# Reading side-chain swaps in an antibody against a helix-turn-helix regulator

The surface covered by this antibody Fv consisted of a short loop, the helices on either side of it and part of the target's C-terminal tail. The target was a helix-turn-helix transcriptional regulator from Sphingomonadaceae, and this face of it was rich in arginines and acidic residues.

Target sequence: MAGRARQLIARNVRALREARRMTQEDLAGEAEVDRSYISEIENAHFSVSADLVEKLADVFGVEIYEMFHPDTAENAKHASLG

Starting antibody: VH: EVQLEQSGAELMKPGASVKISCKATGYTVTDHYMEWIKQRPGHSLEWIGEIYTEEGAIYYNEKVKGKVTFTADASSNTAYMQLSSLTSEDSAVYYCARANGVISYWGQGTTLTVSS VL: DIELTQSPATLSVTPGDSVSLSCRASQSVSKILHWYQQKSHESPRLLIKYANELESGIPSRFSGSGSGTDFTLSINSVETEDFGVYFCQQGEVRPLTFGGGTKLDIK

The predicted pose of the binder on its target:
Amino acid sequence: MAGRARQLIARNVRALREARRMTQEDLAGEAEVDRSYISEIENAHFSVSADLVEKLADVFGVEIYEMFHPDTAENAKHASLG
Amino acid sequence: EVQLEQSGAELMKPGASVKISCKATGYTVTDHYMEWIKQRPGHSLEWIGEIYTEEGAIYYNEKVKGKVTFTADASSNTAYMQLSSLTSEDSAVYYCARANGVISYWGQGTTLTVSS
Amino acid sequence: DIELTQSPATLSVTPGDSVSLSCRASQSVSKILHWYQQKSHESPRLLIKYANELESGIPSRFSGSGSGTDFTLSINSVETEDFGVYFCQQGEVRPLTFGGGTKLDIK
């Protein structure tokens, strides 16, 4: 069973990525990981290191705490709809 | 090396339809967003929309609702934009461009002239 | 739609001058603001991404600054190859929008 933190990261990474108009391939390139890592993160199949969470936050231009915030995904969707 | 090669210039009559192609080399066209941008003489660049077929993401600028259709063909590594019901307002240079979050690789442009 | 207003519309300078081009957004676009150069009969070329990140292969005399609604592209010591039209573009929300452009002309 994926824990609460893993599920929040998964949801937030997908929403932020989509809001930034990035594919999984694009994000993998920016974060310097295999695309499979991004896919596993977004499906909550992977325990993400603190360093990778920080890297993803940098790529998205958000604060590290936002990667764990329960409202981040919804906020990202609303912002991108303009 | 990423390159986008667009189909050649088109001279069309009002009411017709046209399909502009954008062939990608150096990457797989369905792995990234493809952007389409219009540039009329004396006007700014205008975003038409984008397509990323793997996630079913197709977004059109509301200004072109019902006029434009995007497709992509993985076997030929080519993206397409079809414009229908052409008018003189459609006369422009049309660009395809690949985005990696940011629009960064541009095709050479396709000039469309619509005249009666 | 987010409107981007570029000023001035035209800027006439001598090679060697330093210049600043302005882009103002009608609402915050955070740092999701990019700059392009377009020369006559050419496709646009990405110069600056995310307000201040220089694209690979672009000369260091180009720089960008700003966030929110006010953005600046700076060219330190303009060279003859820099003449052309400069566009800002926001990617914060759909539809993506471009500014009207600033034409950089030789004086």

Every structure and binding effect here came from computation, and none was measured. Residues are numbered sequentially along each chain, without an antibody numbering scheme. Each design made one or two swaps in the template, meaning the best design up to that point, and was compared with it.

## Design 1

Heavy-chain E55Q and light-chain R94T together had a strongly negative predicted effect. In CDR-H2, E55 had formed a salt bridge with target R17, which neutral glutamine cannot do. In CDR-L3, R94 had shared a backbone hydrogen bond with target S80. The new complex could not be modelled reliably, and either swap could have been responsible.

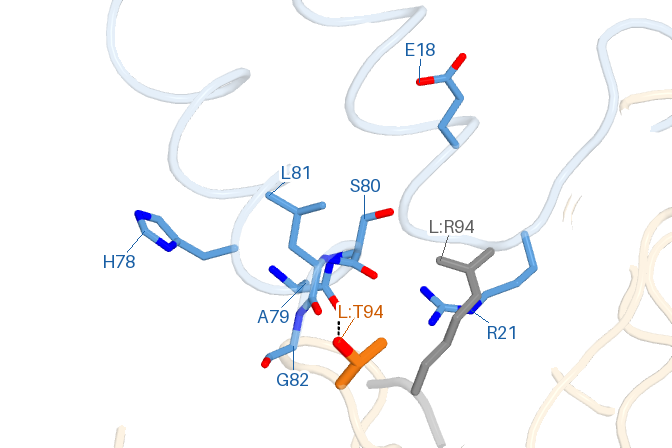
Light-chain R94T near target E18, R21 and S80, with the old side chain gray, the new one orange and target residues blue. These views use one predicted model apiece and draw its polar contacts as dashes; the text counts only contacts that most of the models share.

## Design 2

With heavy-chain D31N and light-chain I32S, the prediction was essentially unchanged. In CDR-H1, N31 kept the backbone hydrogen bond to target T23 and rested against target E25, where aspartate had placed a like charge. In CDR-L1, serine gave up isoleucine's faint contact with target R20. The effects may have been small or may have cancelled, and the template stayed.

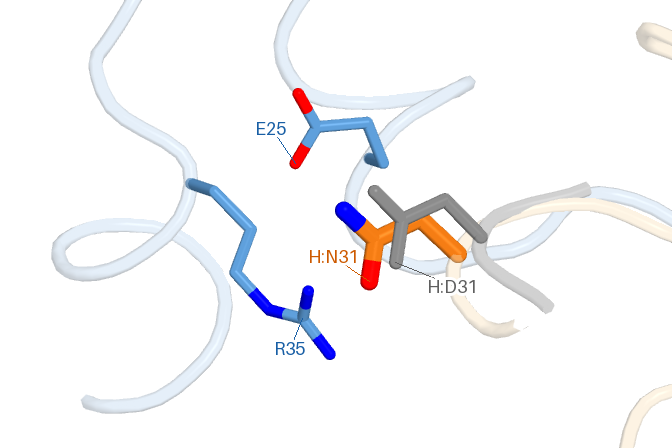
Heavy-chain D31N beside target E25 and R35.

## Design 3

Heavy-chain Y52L, paired with light-chain I32V, came out far behind in the prediction, with no dependable binding position. The CDR-H2 tyrosine had lain against target T23, and branched leucine may have been a poor substitute for its flat ring. Light-chain I32 had only grazed target R20, making the tyrosine the likelier loss.

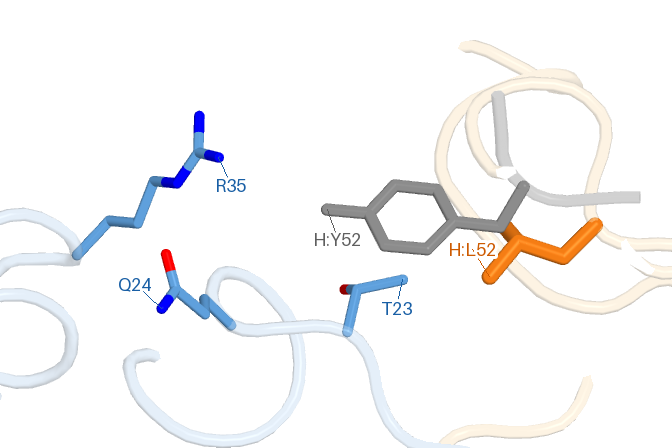
Heavy-chain Y52L with target T23, Q24 and R35.

## Design 4

Heavy-chain E50Q and G101S made the modelled interaction much weaker and left its geometry uncertain. Both positions had held target R21: E50 in CDR-H2 through a salt bridge, and G101 in CDR-H3 through a backbone hydrogen bond. One swap removed a complementary charge while the other added bulk, and their effects could not be separated.

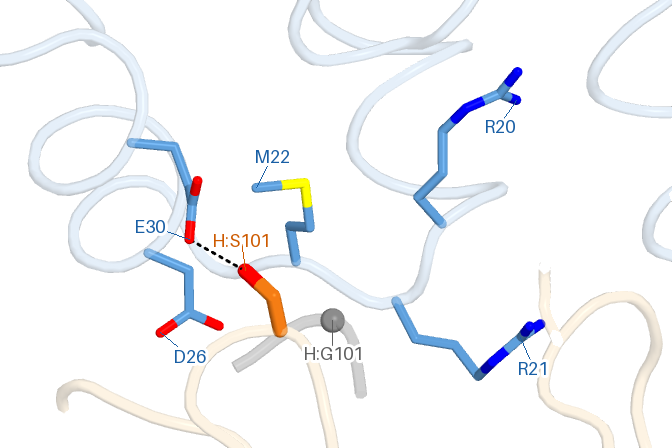
Heavy-chain G101S near target R20, R21 and M22.

## Design 5

The combination of heavy-chain Y52H and I103P was far inferior by the score. Histidine offered target T23 a smaller, more polar ring than tyrosine. I103 had only brushed target R21, but proline could have reshaped CDR-H3. Without a trustworthy model of the complex, both explanations remained tentative.

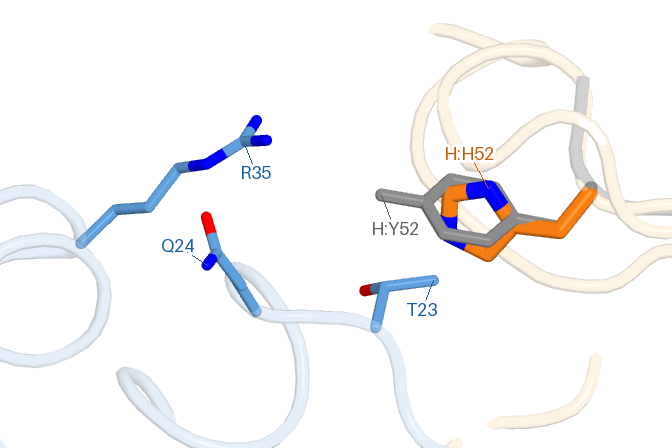
Heavy-chain Y52H, laid onto the template's pose, near target T23, Q24 and R35.

## Design 6

Light-chain R94Y alone was predicted to destabilize the complex. Tyrosine removed a positive charge close to target R21, which might have seemed helpful, and R94's hydrogen bond to target S80 had used only backbone atoms. The variant could not be placed with confidence, and the old contacts did not explain the loss.

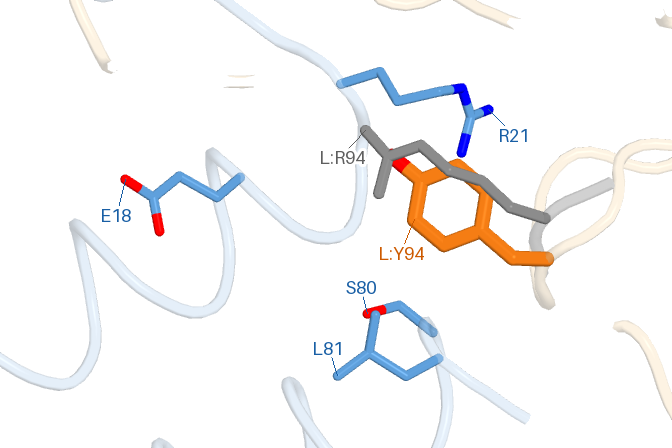
Light-chain R94Y among target E18, R21, S80 and L81.

## Design 7

Heavy-chain Y33W with light-chain I32V came out ahead in the prediction. In CDR-H1, Y33 had lain against target R21, M22 and T23. Tryptophan covered E18, R21 and M22 instead and hydrogen-bonded to the M22 backbone, a plausible use of its broad ring and NH group. Light-chain V32, like isoleucine, only skimmed target R20.

Nearby, heavy-chain Y59 gained a hydrogen bond to target E18 and heavy-chain A99 met target R21. Two like-charge encounters disappeared, as did the hydrogen bond from heavy-chain H32 to target D26. The contacts pointed toward tryptophan, though it was not tested alone. Both swaps entered the template.

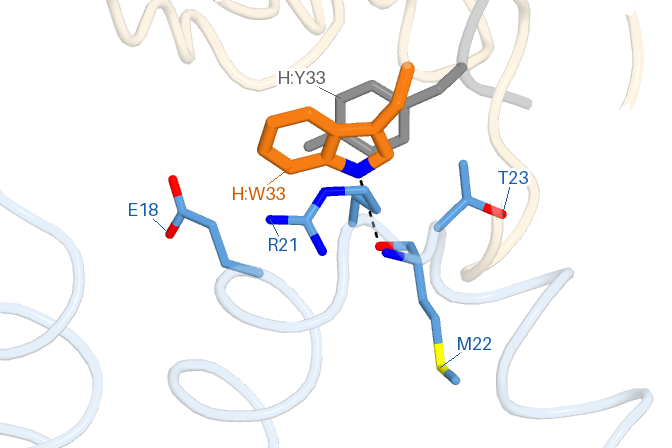
Heavy-chain Y33W against target E18, R21, M22 and T23.

## Design 8

For heavy-chain G101R, the predicted effect was sharply negative, and no convincing bound arrangement emerged. Glycine had been hydrogen-bonded, backbone to backbone, with target R21. Such a close approach probably left little room for a side chain, and arginine also brought positive charge toward target R20 and R21.

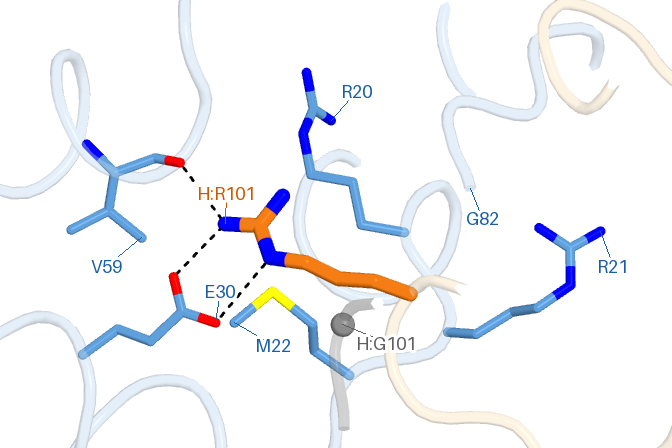
Heavy-chain G101R near target R20, R21, M22 and E30.

## Design 9

Swapping in heavy-chain G101V and light-chain R94H greatly weakened the modelled interaction. In this template, R94 hydrogen-bonded to the backbone of target E18 and leaned on target S80, a reach that histidine probably lacked. Valine added a branched side chain where G101 met the target R21 backbone. The resulting model was too uncertain to show which mattered more.

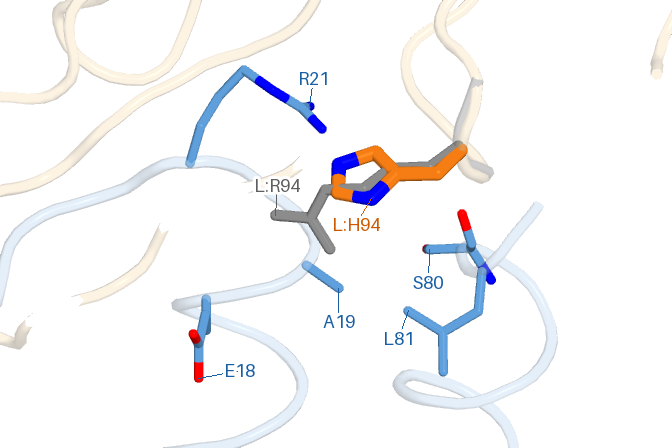
Light-chain R94H, laid onto the template's pose, near target E18, R21 and S80.

## Design 10

Heavy-chain E55D plus light-chain L96F fell far behind in the prediction and gave no reliable orientation. Aspartate kept the charge of E55 but was one carbon shorter, perhaps too short for the salt bridge to target R17. In CDR-L3, L96 had nestled against target R21, where phenylalanine may have been too bulky.

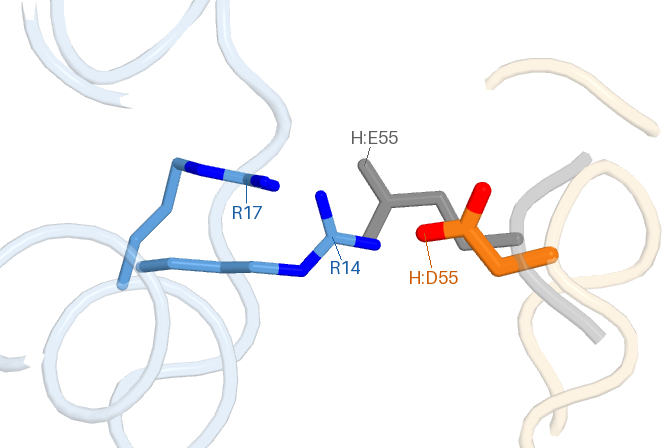
Heavy-chain E55D, laid onto the template's pose, with target R14 and R17.

## Design 11

On its own, heavy-chain G101L was predicted to destabilize the complex severely. No credible binding mode replaced the one in which glycine bonded to the target R21 backbone. Because leucine is uncharged, repulsion could not account for both this result and G101R. Crowding, or a need for glycine's backbone flexibility, fitted better.

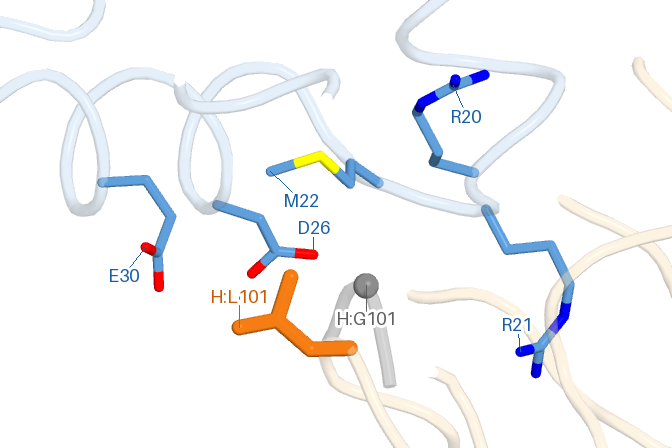
Heavy-chain G101L with target R20, R21, M22 and D26.

## Design 12

The single swap light-chain R94I was much inferior by the score, and its placement was doubtful. Isoleucine has no side-chain donor to replace arginine's hydrogen bond to the target E18 backbone. Threonine, tyrosine and histidine had also appeared in losing designs, suggesting that arginine's long, polar reach was worth having despite the nearby charge of target R21.

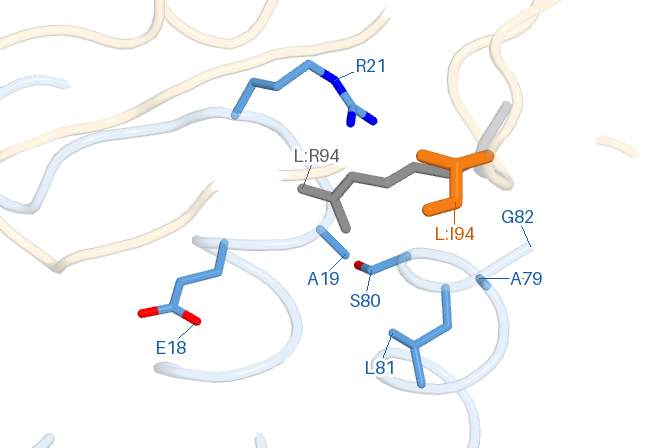
Light-chain R94I near target E18, R21 and S80.

## Design 13

When heavy-chain A99E and N100T were introduced in CDR-H3, the modelled interaction became far weaker and its structure unclear. A99 had sat against target R21. Glutamate offered an opposite charge, but may not have fitted in an alanine's space. N100 had contacted and hydrogen-bonded to target D26, which the shorter threonine might not have reached.

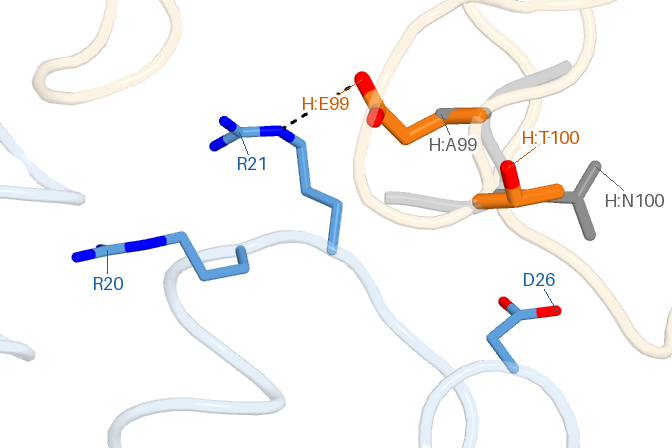
Heavy-chain A99E and N100T with target R20, R21 and D26.

## Design 14

Heavy-chain N100S and G101P had a large negative effect in the prediction. Serine shortened the side chain that had bonded to target D26. Proline, rigid and lacking a backbone NH, seemed ill suited to glycine's backbone pairing with target R21. No firm model of the complex was available to confirm either idea.

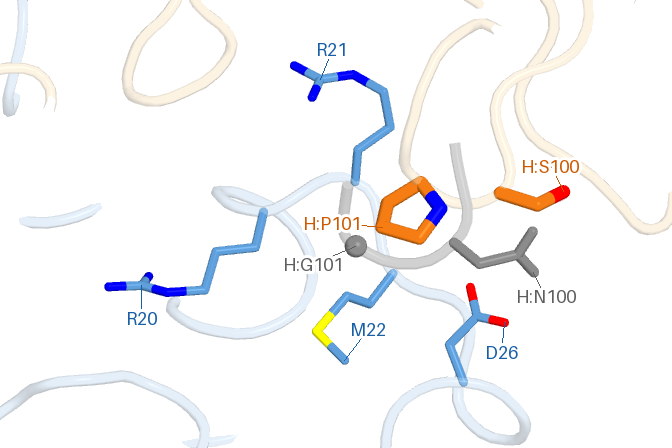
Heavy-chain G101P and N100S near target R20, R21, M22 and D26.

## Design 15

Light-chain V93A was predicted to stabilize the complex. In CDR-L3, valine had pressed against A79 in the target's tail, whereas alanine made only glancing contact with target A79 and L81. Next door, light-chain E92 gained a backbone hydrogen bond to target R20. The smaller side chain may have let the loop settle closer to that residue. This design became the template.

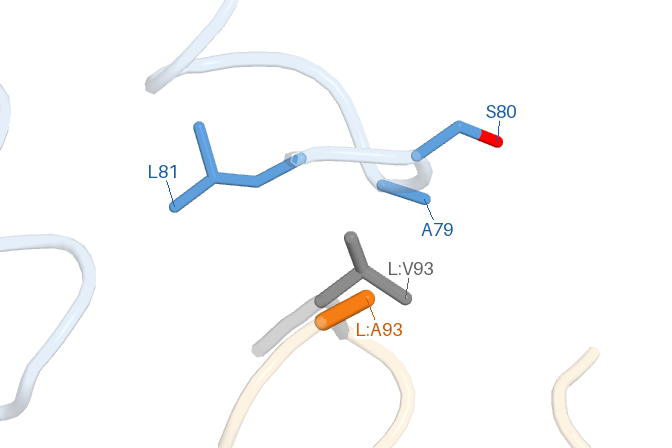
Light-chain V93A beside target A79, S80 and L81.

## Design 16

Heavy-chain V102P, together with light-chain V32I, proved superior by the score. The light-chain swap restored the original isoleucine, which now sat snugly against target R20 where valine had only grazed it. Neither residue at heavy-chain 102 made lasting target contact, though proline may have stiffened CDR-H3 beside G101.

Heavy-chain E35 and E50 both gained packing against target R21, although E35 lost its salt bridge, and light-chain Y50 met target M22. Neither swap could be credited alone, and both were carried forward.

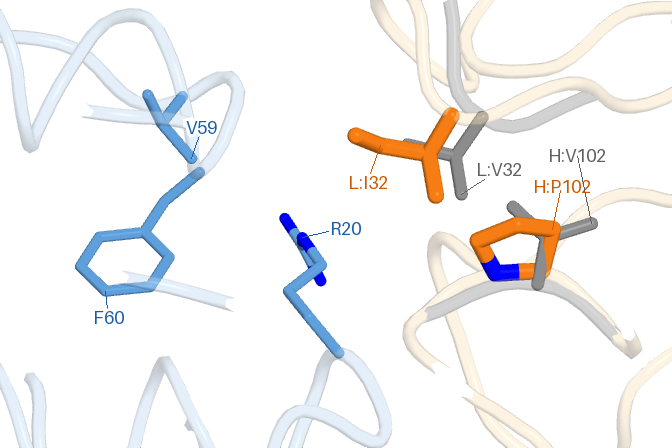
Light-chain V32I and heavy-chain V102P, with target R20, V59 and F60.

## Design 17

With heavy-chain G101S and light-chain E92I, the design came out far behind in the prediction. Serine's backbone bonded to target R20, where glycine's had bonded to R21. In CDR-L3, isoleucine kept the backbone hydrogen bond to target R20 but lost glutamate's salt bridge to it.

Heavy-chain N100 also lost its hydrogen bond to target D26, and light-chain Y50 left target M22 and E30. A new contact between light-chain A93 and target A79 apparently did not compensate.

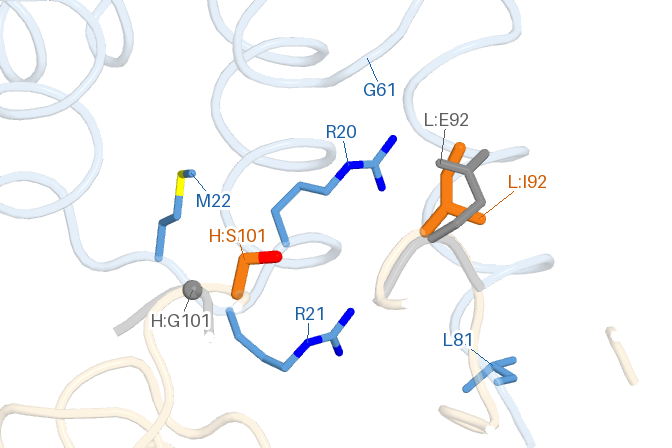
Heavy-chain G101S and light-chain E92I near target R20, R21 and M22.

## Design 18

Heavy-chain G101N and light-chain E92F left the modelled interaction much weaker. Asparagine touched target M22 and hydrogen-bonded to target E30, but the backbone link to R21 was gone. Phenylalanine kept only the backbone bond to target R20, without the salt bridge. The heavy-chain N100 hydrogen bond and the light-chain Y50 contacts vanished again, suggesting that the new contacts had displaced more useful ones, though the two swaps were not separated.

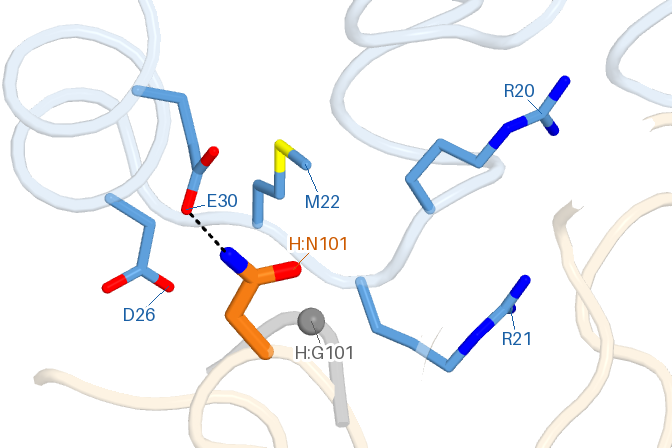
Heavy-chain G101N among target R21, M22, D26 and E30.

## What this target wants from a binder

Design 16 was the best overall, far ahead of the start in the prediction and with a confidently modelled interface. It carried heavy-chain Y33W and V102P and light-chain V93A, with light-chain 32 back at isoleucine.

Its sequence: VH: EVQLEQSGAELMKPGASVKISCKATGYTVTDHWMEWIKQRPGHSLEWIGEIYTEEGAIYYNEKVKGKVTFTADASSNTAYMQLSSLTSEDSAVYYCARANGPISYWGQGTTLTVSS VL: DIELTQSPATLSVTPGDSVSLSCRASQSVSKILHWYQQKSHESPRLLIKYANELESGIPSRFSGSGSGTDFTLSINSVETEDFGVYFCQQGEARPLTFGGGTKLDIK

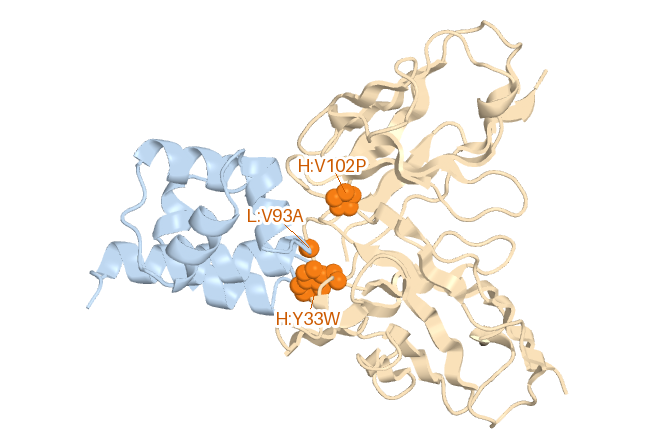
The whole final complex, with the target pale blue, the antibody pale orange and side chains that differ from the start as orange spheres.

The predictions favored enclosing target R21. Heavy-chain E50 supplied the opposite charge, while heavy-chain W33, E35 and A99 and light-chain L96 packed around it. Heavy-chain G101 and light-chain G91 held it through backbone hydrogen bonds. Two positions had the clearest support from single swaps for staying as they were: glycine at heavy-chain 101 and arginine at light-chain 94, which reached the target E18 backbone. Another single swap favored small alanine over valine at light-chain 93.

On evidence from paired swaps, the predictions also favored tryptophan at heavy-chain 33, tyrosine at heavy-chain 52 against target T23, and asparagine at heavy-chain 100 for target D26. Glutamates at heavy-chain 55 and light-chain 92 suited the basic residues, the first pairing with target R14 and R17 and the second with R20. Light-chain I32 added packing on R20, with heavy-chain P102 possibly supporting CDR-H3.

The models argued against adding any side chain at heavy-chain 101, crowding target R21, and shortening or neutralizing the salt-bridging glutamates. They also discouraged removing a charge merely because a like charge sat nearby, since that side chain could be doing other work.